# Changes to a minibinder against a NinX family phage protein

The target is a NinX family phage protein from Pseudomonadaceae, possibly a single domain of it.

Target sequence: MREMKTAELIGPALDWATFCAVYPGVQPTINIIPASSVERKPFFKPIQFPKAVYLSYSGAYDAEIRWSPSADWEQGGPLIHKYGCDLNCIALANCWESNCWDDDLPTPDLHLMEGETPLIAACRAIVRAKIGRTVQVPDDLA

Starting minibinder: SNADAAAARRNFEAILERAAEADEGDLVELGMKIDPEKKEITLILKVNGEEVKKVKQDVDVFTKKEAKDLAKAFNKRDYEKFEDLLAELAARN

Predicted complex (target, then binder):
């Protein structure tokens, strides 16, 4: 575990923190698949796979469902709706900002977060509102 | 049917062939989604964060064990086993 600033979270680290914010007391599974060269048949070009790190949780019928709301609108869009996130495009930078209005803080506060995409900004905003300005993240994701 | 099984194999091989066409240094990500309610398995290939190929395989009812076995083979990149399992599920159509 290492402490990271919510505003700097990206990729699987951001998705991990988002899961923890949305499902308190529950953690997603961390999957680490080493880089490999896969040759399936003689004379077939081998497939070069890089190391893969992804998060998952157990869905219906114990099916493994990948968790990536910061990159997948099908997952992030419902979170934006559920947590009342606003989204503003900041001109010139292809940068987005978001505030999550459903926060757990005693005094409502504006928790504007920025991101390269609307989903990154919104996920950071949800983490900021539910957990705070810093979050503990597994070392494998940092 | 055997035709459905053969189609599932061809679709999986096509997505692997597209993955093999990636340039050196590209970030290649092959993902799978299992949706038992829709009776559907989706394979998604991304290169440098952009979806470049998606395959949806219709399947009939399958068990929790079958879903776990399919996911295990996929995650270990045991694609021969995965293809066999996928084809078996497709053959039920």
């Amino acid at each position: 575990m290492r402490e990271m600033k919510t505003a700097e979270l990206i990729g699987p680290a951001l998705d991990w923190a988002t899961f923890c914010a949305v499902y308190p007391g529950v953690q997603p599974t961390i999957n680490i698949i080493p880089a490999s060269s896969v040759e399936r048949k003689p004379f077939f070009k081998p497939i070069q796979f890089p190391k893969a790190v992804y998060l998952s949780y157990s869905g219906a019928y114990d099916a493994e469902i990948r968790w990536s709301p910061s990159a997948d609108w099908e997952q992030g869009g419902p979170l934006i709706h559920k947590y009342g996130c606003d989204l503003n495009c900041i001109a010139l930078a292809n940068c987005w900002e978001s505030n999550c209005w459903d926060d757990d803080l005693p005094t409502p506060d504006l928790h504007l977060m920025e991101g390269e995409t609307p989903l990154i900004a919104a996920c950071r905003a949800i983490v900021r509102a539910k957990i705070g300005r810093t979050v503990q993240v597994p070392d494998d994701l940092a | 049917s055997n035709a459905d099984a053969a189609a599932a194999r061809r679709n999986f091989e096509a997505i692997l062939e597209r993955a093999a066409e990636a340039d050196e240094g590209d970030l290649v990500e092959l993902g799978m989604k299992i949706d038992p309610e829709k009776k559907e398995i989706t394979l998604i290939l991304k290169v440098n964060g952009e979806e470049v190929k998606k395959v949806k395989q219709d399947v009939d009812v399958f068990t929790k064990k079958e879903a776990k076995d399919l996911a295990k083979a996929f995650n270990k990149r045991d694609y021969e086993k995965f293809e066999d399992l996928l084809a078996e599920l497709a053959a039920r159509n």

All structures and effects described here were computed, and none has been confirmed by experiment.

## Binder helix 2

The first mutant, Lys64 to Asn in the binder's second helix, was predicted to be neutral. Neither it nor the starting design could be placed reliably on the target, so there were no contacts to compare. The starting design remained the template, the best design so far and the basis for the next mutant.

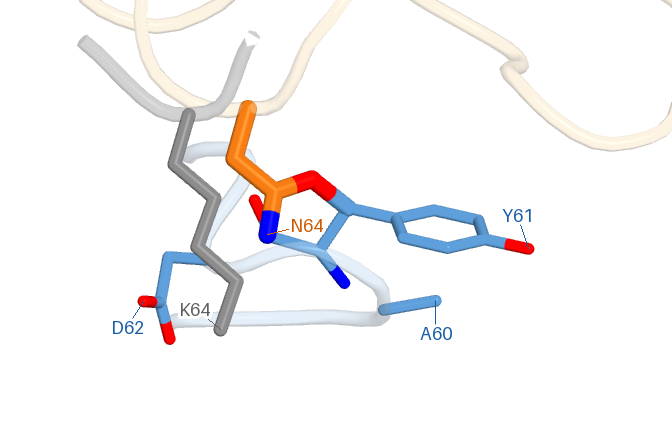
Binder Lys64 to Asn near target Ala60, Tyr61 and Asp62, with the old side chain gray, the new one orange and target residues blue. The close-ups each come from a single predicted structure, whose polar contacts are dashed; only those that persist from model to model count as bonds in the text.

Changing Phe74 to Asp, in the same helix, was predicted to diminish binding. The pose was still uncertain, so contacts could not explain the loss. A short, charged side chain may have disturbed packing that the aromatic ring provided within the binder.

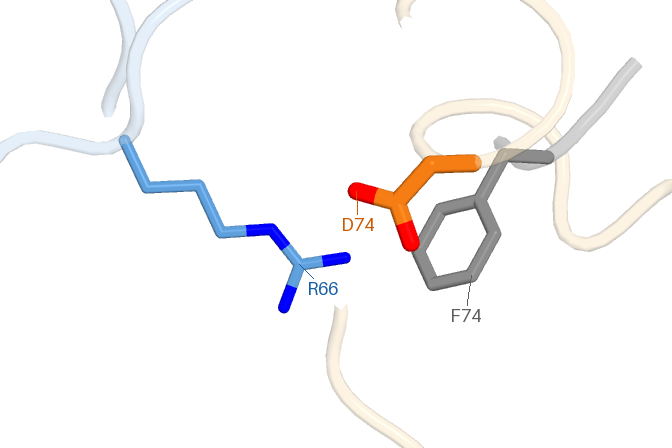
Binder Phe74 to Asp, shown with target Arg66.

Phe74 to Met was also predicted to be deleterious, again without a dependable pose. Methionine is hydrophobic, which suggested that the ring's size or shape mattered too. Phe74 stayed.

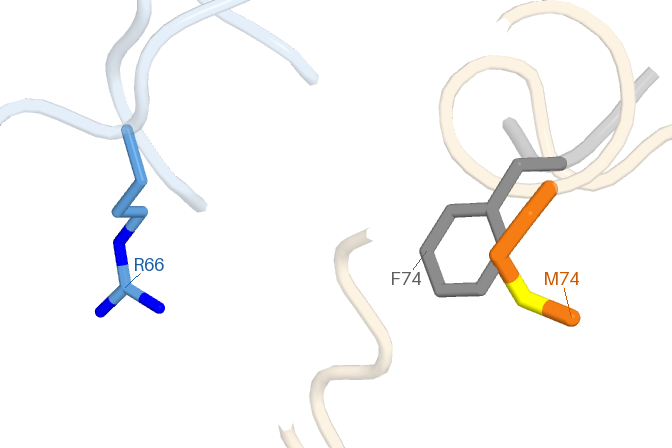
Binder Phe74 to Met, shown with target Arg66.

## Helix 1, the strands and the loops

Asp4 to Lys in helix 1, together with Leu27 to Lys in a loop, was predicted to boost binding. A well-defined pose appeared, in which Lys27 lay against target Pro50 and Lys4 made no lasting contact. Lysine's long hydrocarbon stem can rest on a proline ring while its charge stays in water, but neither change was tested alone. This mutant became the template.

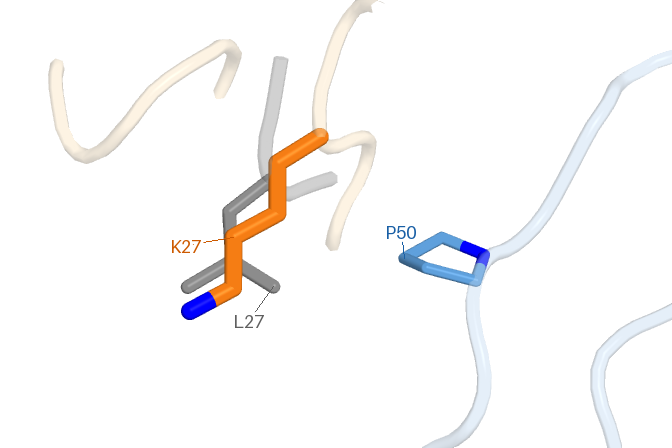
Binder Leu27 to Lys beside target Pro50.

The loop change Thr63 to Ser was predicted to be neutral and was not kept. Both residues only grazed target Tyr61, so threonine's methyl group apparently added little. Elsewhere, binder Glu13 came to rest against target Arg40.

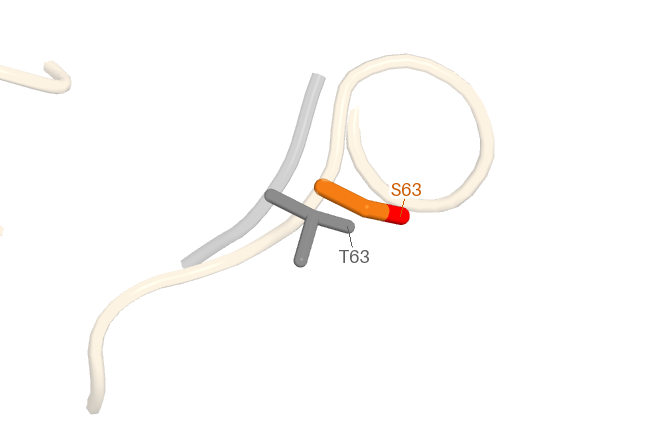
Binder Thr63 to Ser, with no target residue near enough to draw.

Ala20 to Glu, in helix 1, was predicted to diminish binding. The alanine's backbone had formed a hydrogen bond with target Lys45, whereas the mutant had no reliable pose. Although an acid might seem a good partner for lysine, the nearby target Ile47 is nonpolar, and a charge may have been unwelcome there.

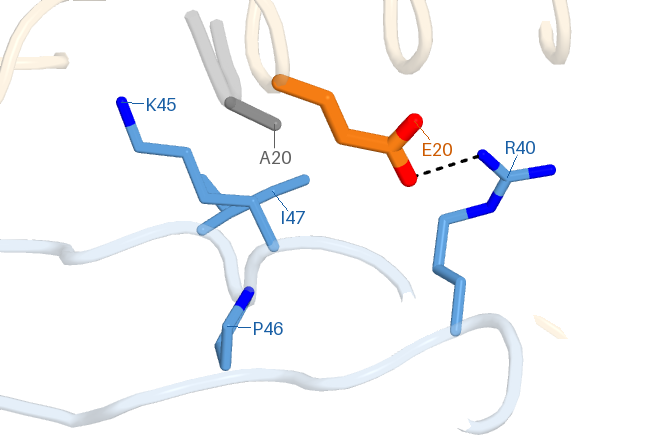
Binder Ala20 to Glu, shown with target Arg40, Lys45, Pro46 and Ile47.

In strand 1, Gly31 to Ile was predicted to be beneficial. Glycine had made no steady contact, while isoleucine packed against target Arg66. Binder Ala20 also met target Ile47, and binder Asn75 gained a hydrogen bond to target Tyr54. Isoleucine suits a strand better than flexible glycine does, so it may have steadied the binder as well as adding contact surface. This mutant became the template.

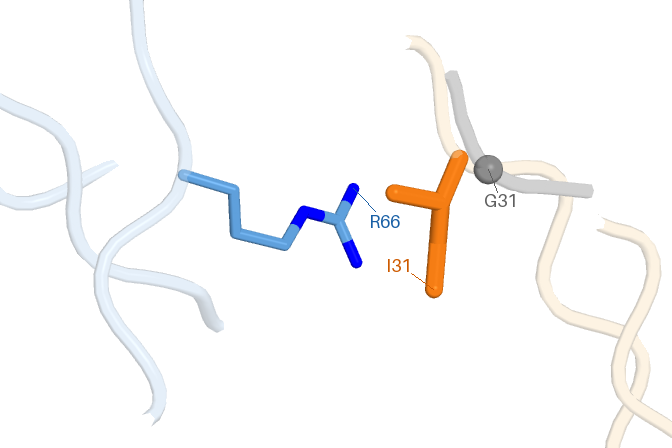
Binder Gly31 to Ile beside target Arg66.

Combining Leu16 to Phe in helix 1 with Lys46 to Phe in strand 2 was predicted to diminish binding sharply. Leu16 had touched target Arg40 and Ile47, but phenylalanine kept only Arg40. Position 46 had no steady contact in either form. Binder Arg77 gained a hydrogen bond to the backbone of target Pro50, yet the Asn75 bond to target Tyr54 and two packing contacts disappeared. The ring may have fitted position 16 poorly, though either change could have been responsible.

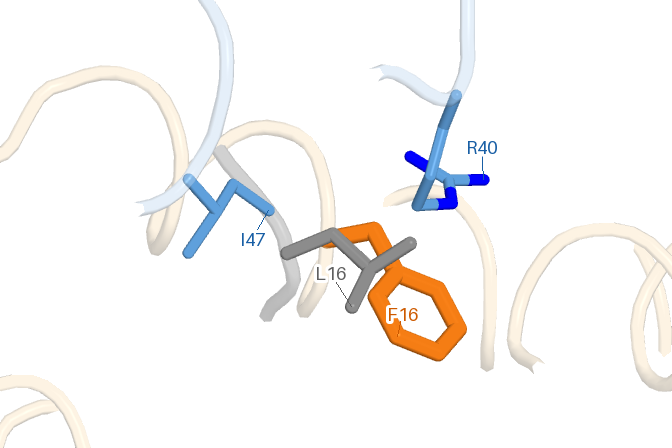
Binder Leu16 to Phe, shown with target Arg40 and Ile47.

## Helix 2 and its flanking loops

Val61 to Ile was predicted to be neutral, leaving the template as it was. This loop valine had only brushed target Tyr61, and the larger isoleucine made no steady contact. A hydrogen bond from binder Asn75 to target Glu64 also went, at no evident cost.

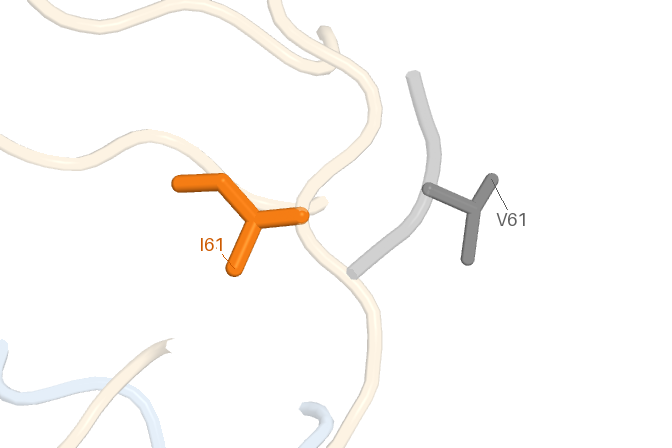
Binder Val61 to Ile, with the old binder laid onto the new pose and no target residue within drawing range.

A large drop in binding was predicted for Ala67 to Gln in helix 2. Alanine had sat against target Ala63, a contact that glutamine did not keep. New packing at binder Asn75 and Tyr79 came with lost contacts at binder Leu16, Ala20 and Lys64. The longer, polar side chain probably did not fit where the surfaces met closely, and so shifted the pose.

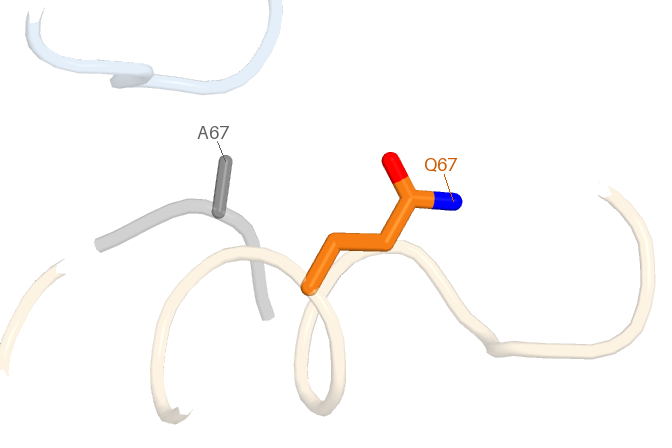
Binder Ala67 to Gln, with the old binder overlaid on the new pose and no target residue close enough to show.

Arg77 to Ile, in the loop after helix 2, was predicted to be strongly deleterious. Arginine had hydrogen-bonded to target Ser36 and packed against target Val38 and Phe49, and without it the pose became unreliable. The site appeared to need both a long stem and a polar tip, neither of which isoleucine offers.

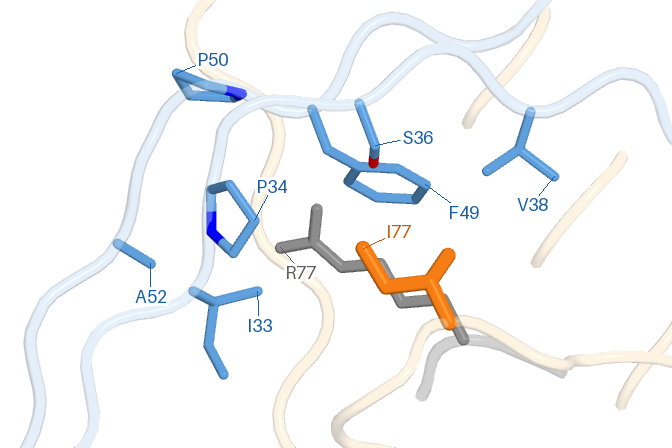
Binder Arg77 to Ile among target residues including Ser36, Val38, Phe49 and Pro50.

## Strand 1, the loops and helices 2 and 3

Val28 to Pro, in strand 1, was predicted to boost binding. Valine had touched target Phe49, and proline reached both Phe49 and Gln48. Binder Arg77 gained hydrogen bonds to the backbones of target Pro34 and Pro50. Less favorably, binder Asp35 came near the like-charged target Glu74, and binder Asn75 lost its bond to target Glu64. Proline often disrupts strands, but here its rigid ring may have fixed a shape that suited the target. This mutant became the template.

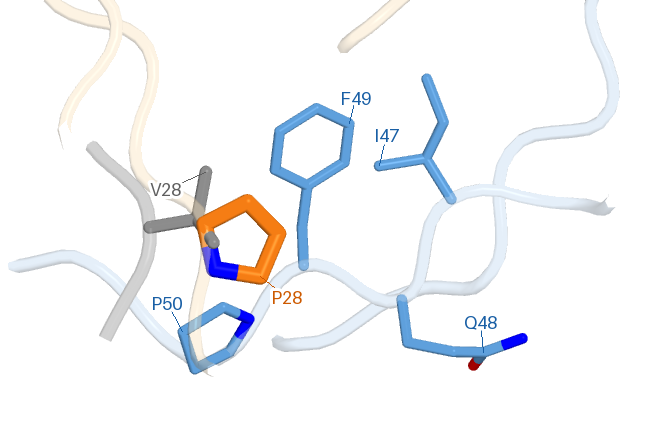
Binder Val28 to Pro beside target Ile47, Gln48, Phe49 and Pro50.

Pairing Asp23 to Glu in a loop with Glu80 to Gln in helix 3 was predicted to diminish binding greatly. Position 23 had no steady contact before or after. Glu80's marginal contact with target Arg40 vanished, as did the packing of binder Pro36 on target Ile65. Removing a negative charge near arginine may have hurt, but these small contact differences did not account for so large a loss.

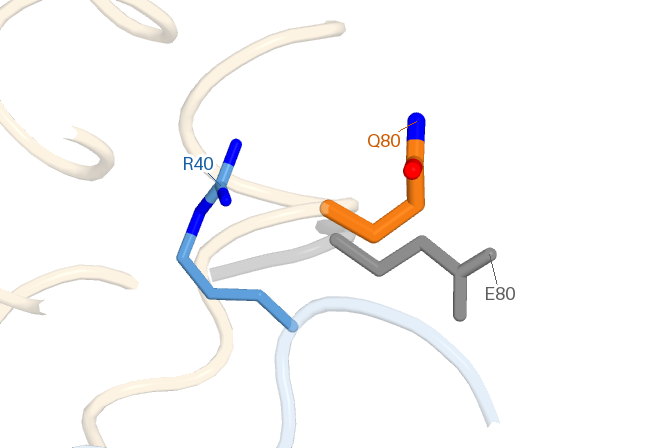
Binder Glu80 to Gln, shown with target Arg40.

Ala71 to Val with Phe74 to Val, both in helix 2, was predicted to be highly deleterious. Ala71 had packed against target Glu64, while neither valine made steady contact, and Phe74 had made none either. Binder Pro36 and Val61 also lost contacts, with target Ile65 and Tyr61 respectively. Valine's branched side chain is a poor fit for helices, and losing Phe74 may again have unsettled the fold, but the two effects could not be separated.

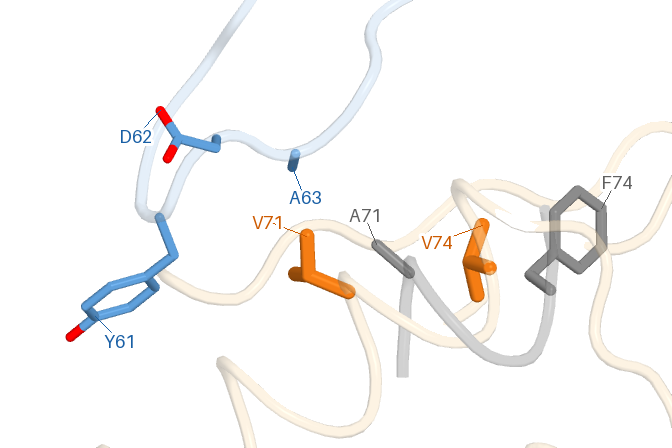
Binder Ala71 to Val and Phe74 to Val, shown with target Tyr61, Asp62 and Ala63 and with the old binder laid onto the new pose.

The mutant carrying Pro36 to Glu and Lys64 to Asn was predicted to diminish binding markedly. Pro36, in a loop, had nestled against target Ala60, Tyr61 and Ile65, whereas glutamate only skimmed Tyr61 and Ala63. Asn64 kept lysine's contact with target Tyr61 but lost Asp62. Other contacts shifted, with binder Ala71 leaving target Glu64 and binder Leu30 meeting target Phe49. An acid on a nonpolar patch and the loss of a positive charge near aspartate were both plausible causes. The earlier neutral result for Lys64 to Asn, on a template with no reliable pose, could not decide between them.

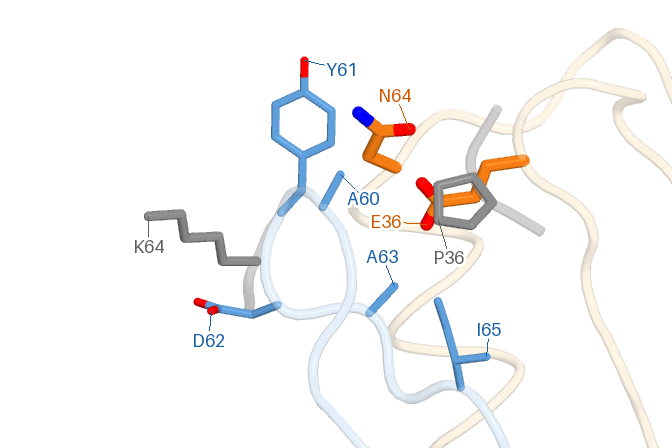
Binder Pro36 to Glu and Lys64 to Asn, shown with target Ala60, Tyr61, Asp62, Ala63 and Ile65.

Tyr79 to Phe, in helix 3, was predicted to be strongly deleterious. Both rings packed against target Val38 and Phe49, so local contacts did not explain the result. Farther away, binder Pro36 left target Ile65 and binder Val61 left target Tyr61. The hydroxyl group may have helped to hold the binder's shape or orientation.

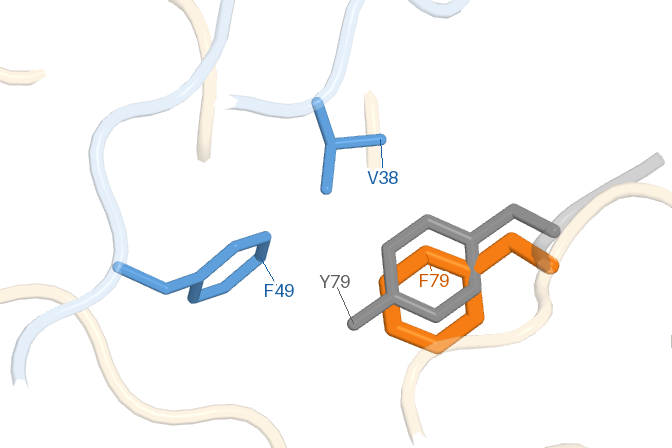
Binder Tyr79 to Phe beside target Val38 and Phe49.

## Helix 1 and the junction of helices 2 and 3

Ala20 to Trp was predicted to diminish binding. Alanine had packed only against target Ile47, while tryptophan also reached Phe43, Phe44 and Lys45 and hydrogen-bonded to the Lys45 backbone. Binder Leu16 and Glu17 met target Phe43 too. However, binder Ala19 lost target Ile47, binder Ala22 lost its backbone bond to target Lys45, and binder Pro28 lost target Gln48. The bulky ring seemed to win its contacts by displacing better ones.

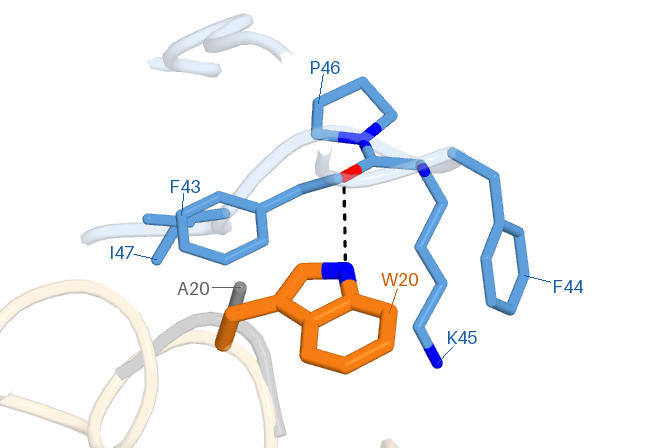
Binder Ala20 to Trp among target Phe43, Phe44, Lys45, Pro46 and Ile47.

Ala20 to Met was predicted to be neutral and was not carried forward. Methionine kept target Ile47 and added Arg40 and Phe44 without costing contacts elsewhere. A flexible, uncharged side chain was apparently tolerated, but the extra contacts brought no clear gain.

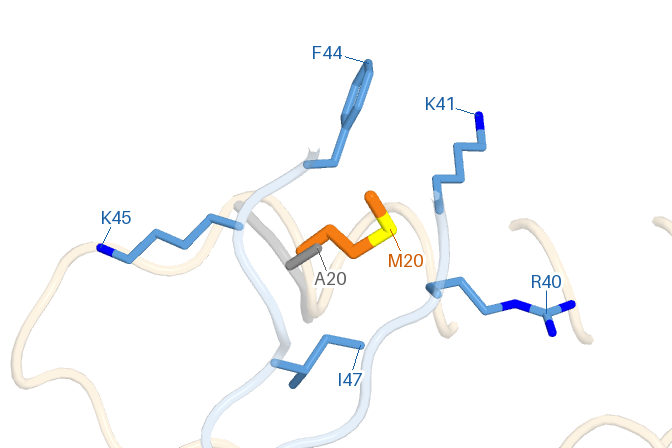
Binder Ala20 to Met, shown with target Arg40, Lys41, Phe44, Lys45 and Ile47.

Asn75 to Ala in helix 2, combined with Glu80 to Asn, was predicted to diminish binding severely. Asn75 had packed against target Ile33 and hydrogen-bonded to target Tyr54, and alanine did neither. Asn80 bonded to the backbone of target Arg40, but binder Glu13 lost its salt bridge to that arginine, and binder Ala22 lost its bond to target Lys45. Losing either the amide at 75 or the charge at 80 could have contributed.

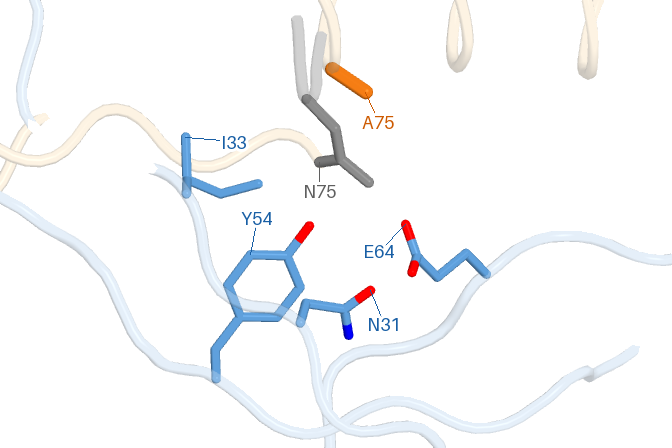
Binder Asn75 to Ala, shown with target Asn31, Ile33, Tyr54 and Glu64.

## What the target wants from a binder

The best design combined Asp4 to Lys, Leu27 to Lys, Val28 to Pro and Gly31 to Ile. It had a well-defined modelled interface and was predicted to bind far better than the starting design.

Final minibinder: SNAKAAAARRNFEAILERAAEADEGDKPELIMKIDPEKKEITLILKVNGEEVKKVKQDVDVFTKKEAKDLAKAFNKRDYEKFEDLLAELAARN

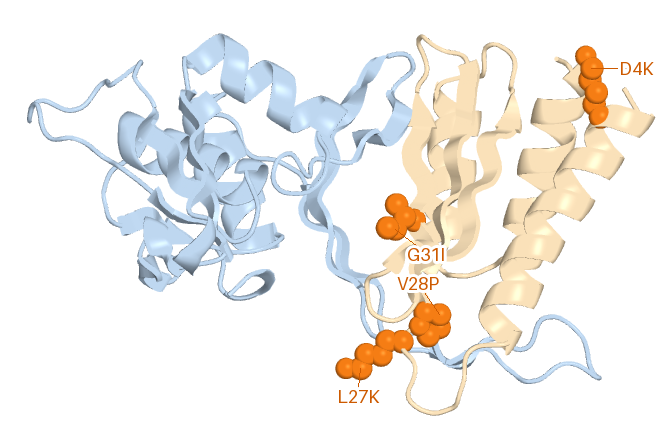
The final complex, with the target pale blue, the binder pale orange and the side chains that differ from the start as orange spheres.

The predictions favored close packing around target Phe49, supplied by binder Pro28, Arg77 and Tyr79. Arg77 added a polar tip that bonded to target Ser36 and nearby backbone, and Tyr79 did better with its hydroxyl than without. Binder position 31 favored isoleucine over glycine against target Arg66. Target Ile47 was covered by nonpolar binder Leu16, Ala19 and Ala20, with methionine tolerated at 20. Binder Ala67 was better left small. Binder Pro36 on the nonpolar patch around target Tyr61 and binder Asn75 at target Tyr54 also looked worth keeping, though they were changed only in double mutants.

Complementary charges completed the modelled interface. Binder Glu13 and Glu83 paired with target Arg40, while binder Lys33, Lys38 and Lys68 paired with target Asp72, Glu74 and Asp62, respectively. None of these salt bridges was tested directly.

The predictions disfavored an acid or a bulky ring at binder position 20, isoleucine in place of Arg77, and every replacement tried for binder Phe74, even though it made no steady target contact. Both mutants that removed the charge of binder Glu80 also fared badly, although each carried a second change. Added contacts were not enough in themselves, and the predictions favored side chains that fitted without displacing the main contacts around them.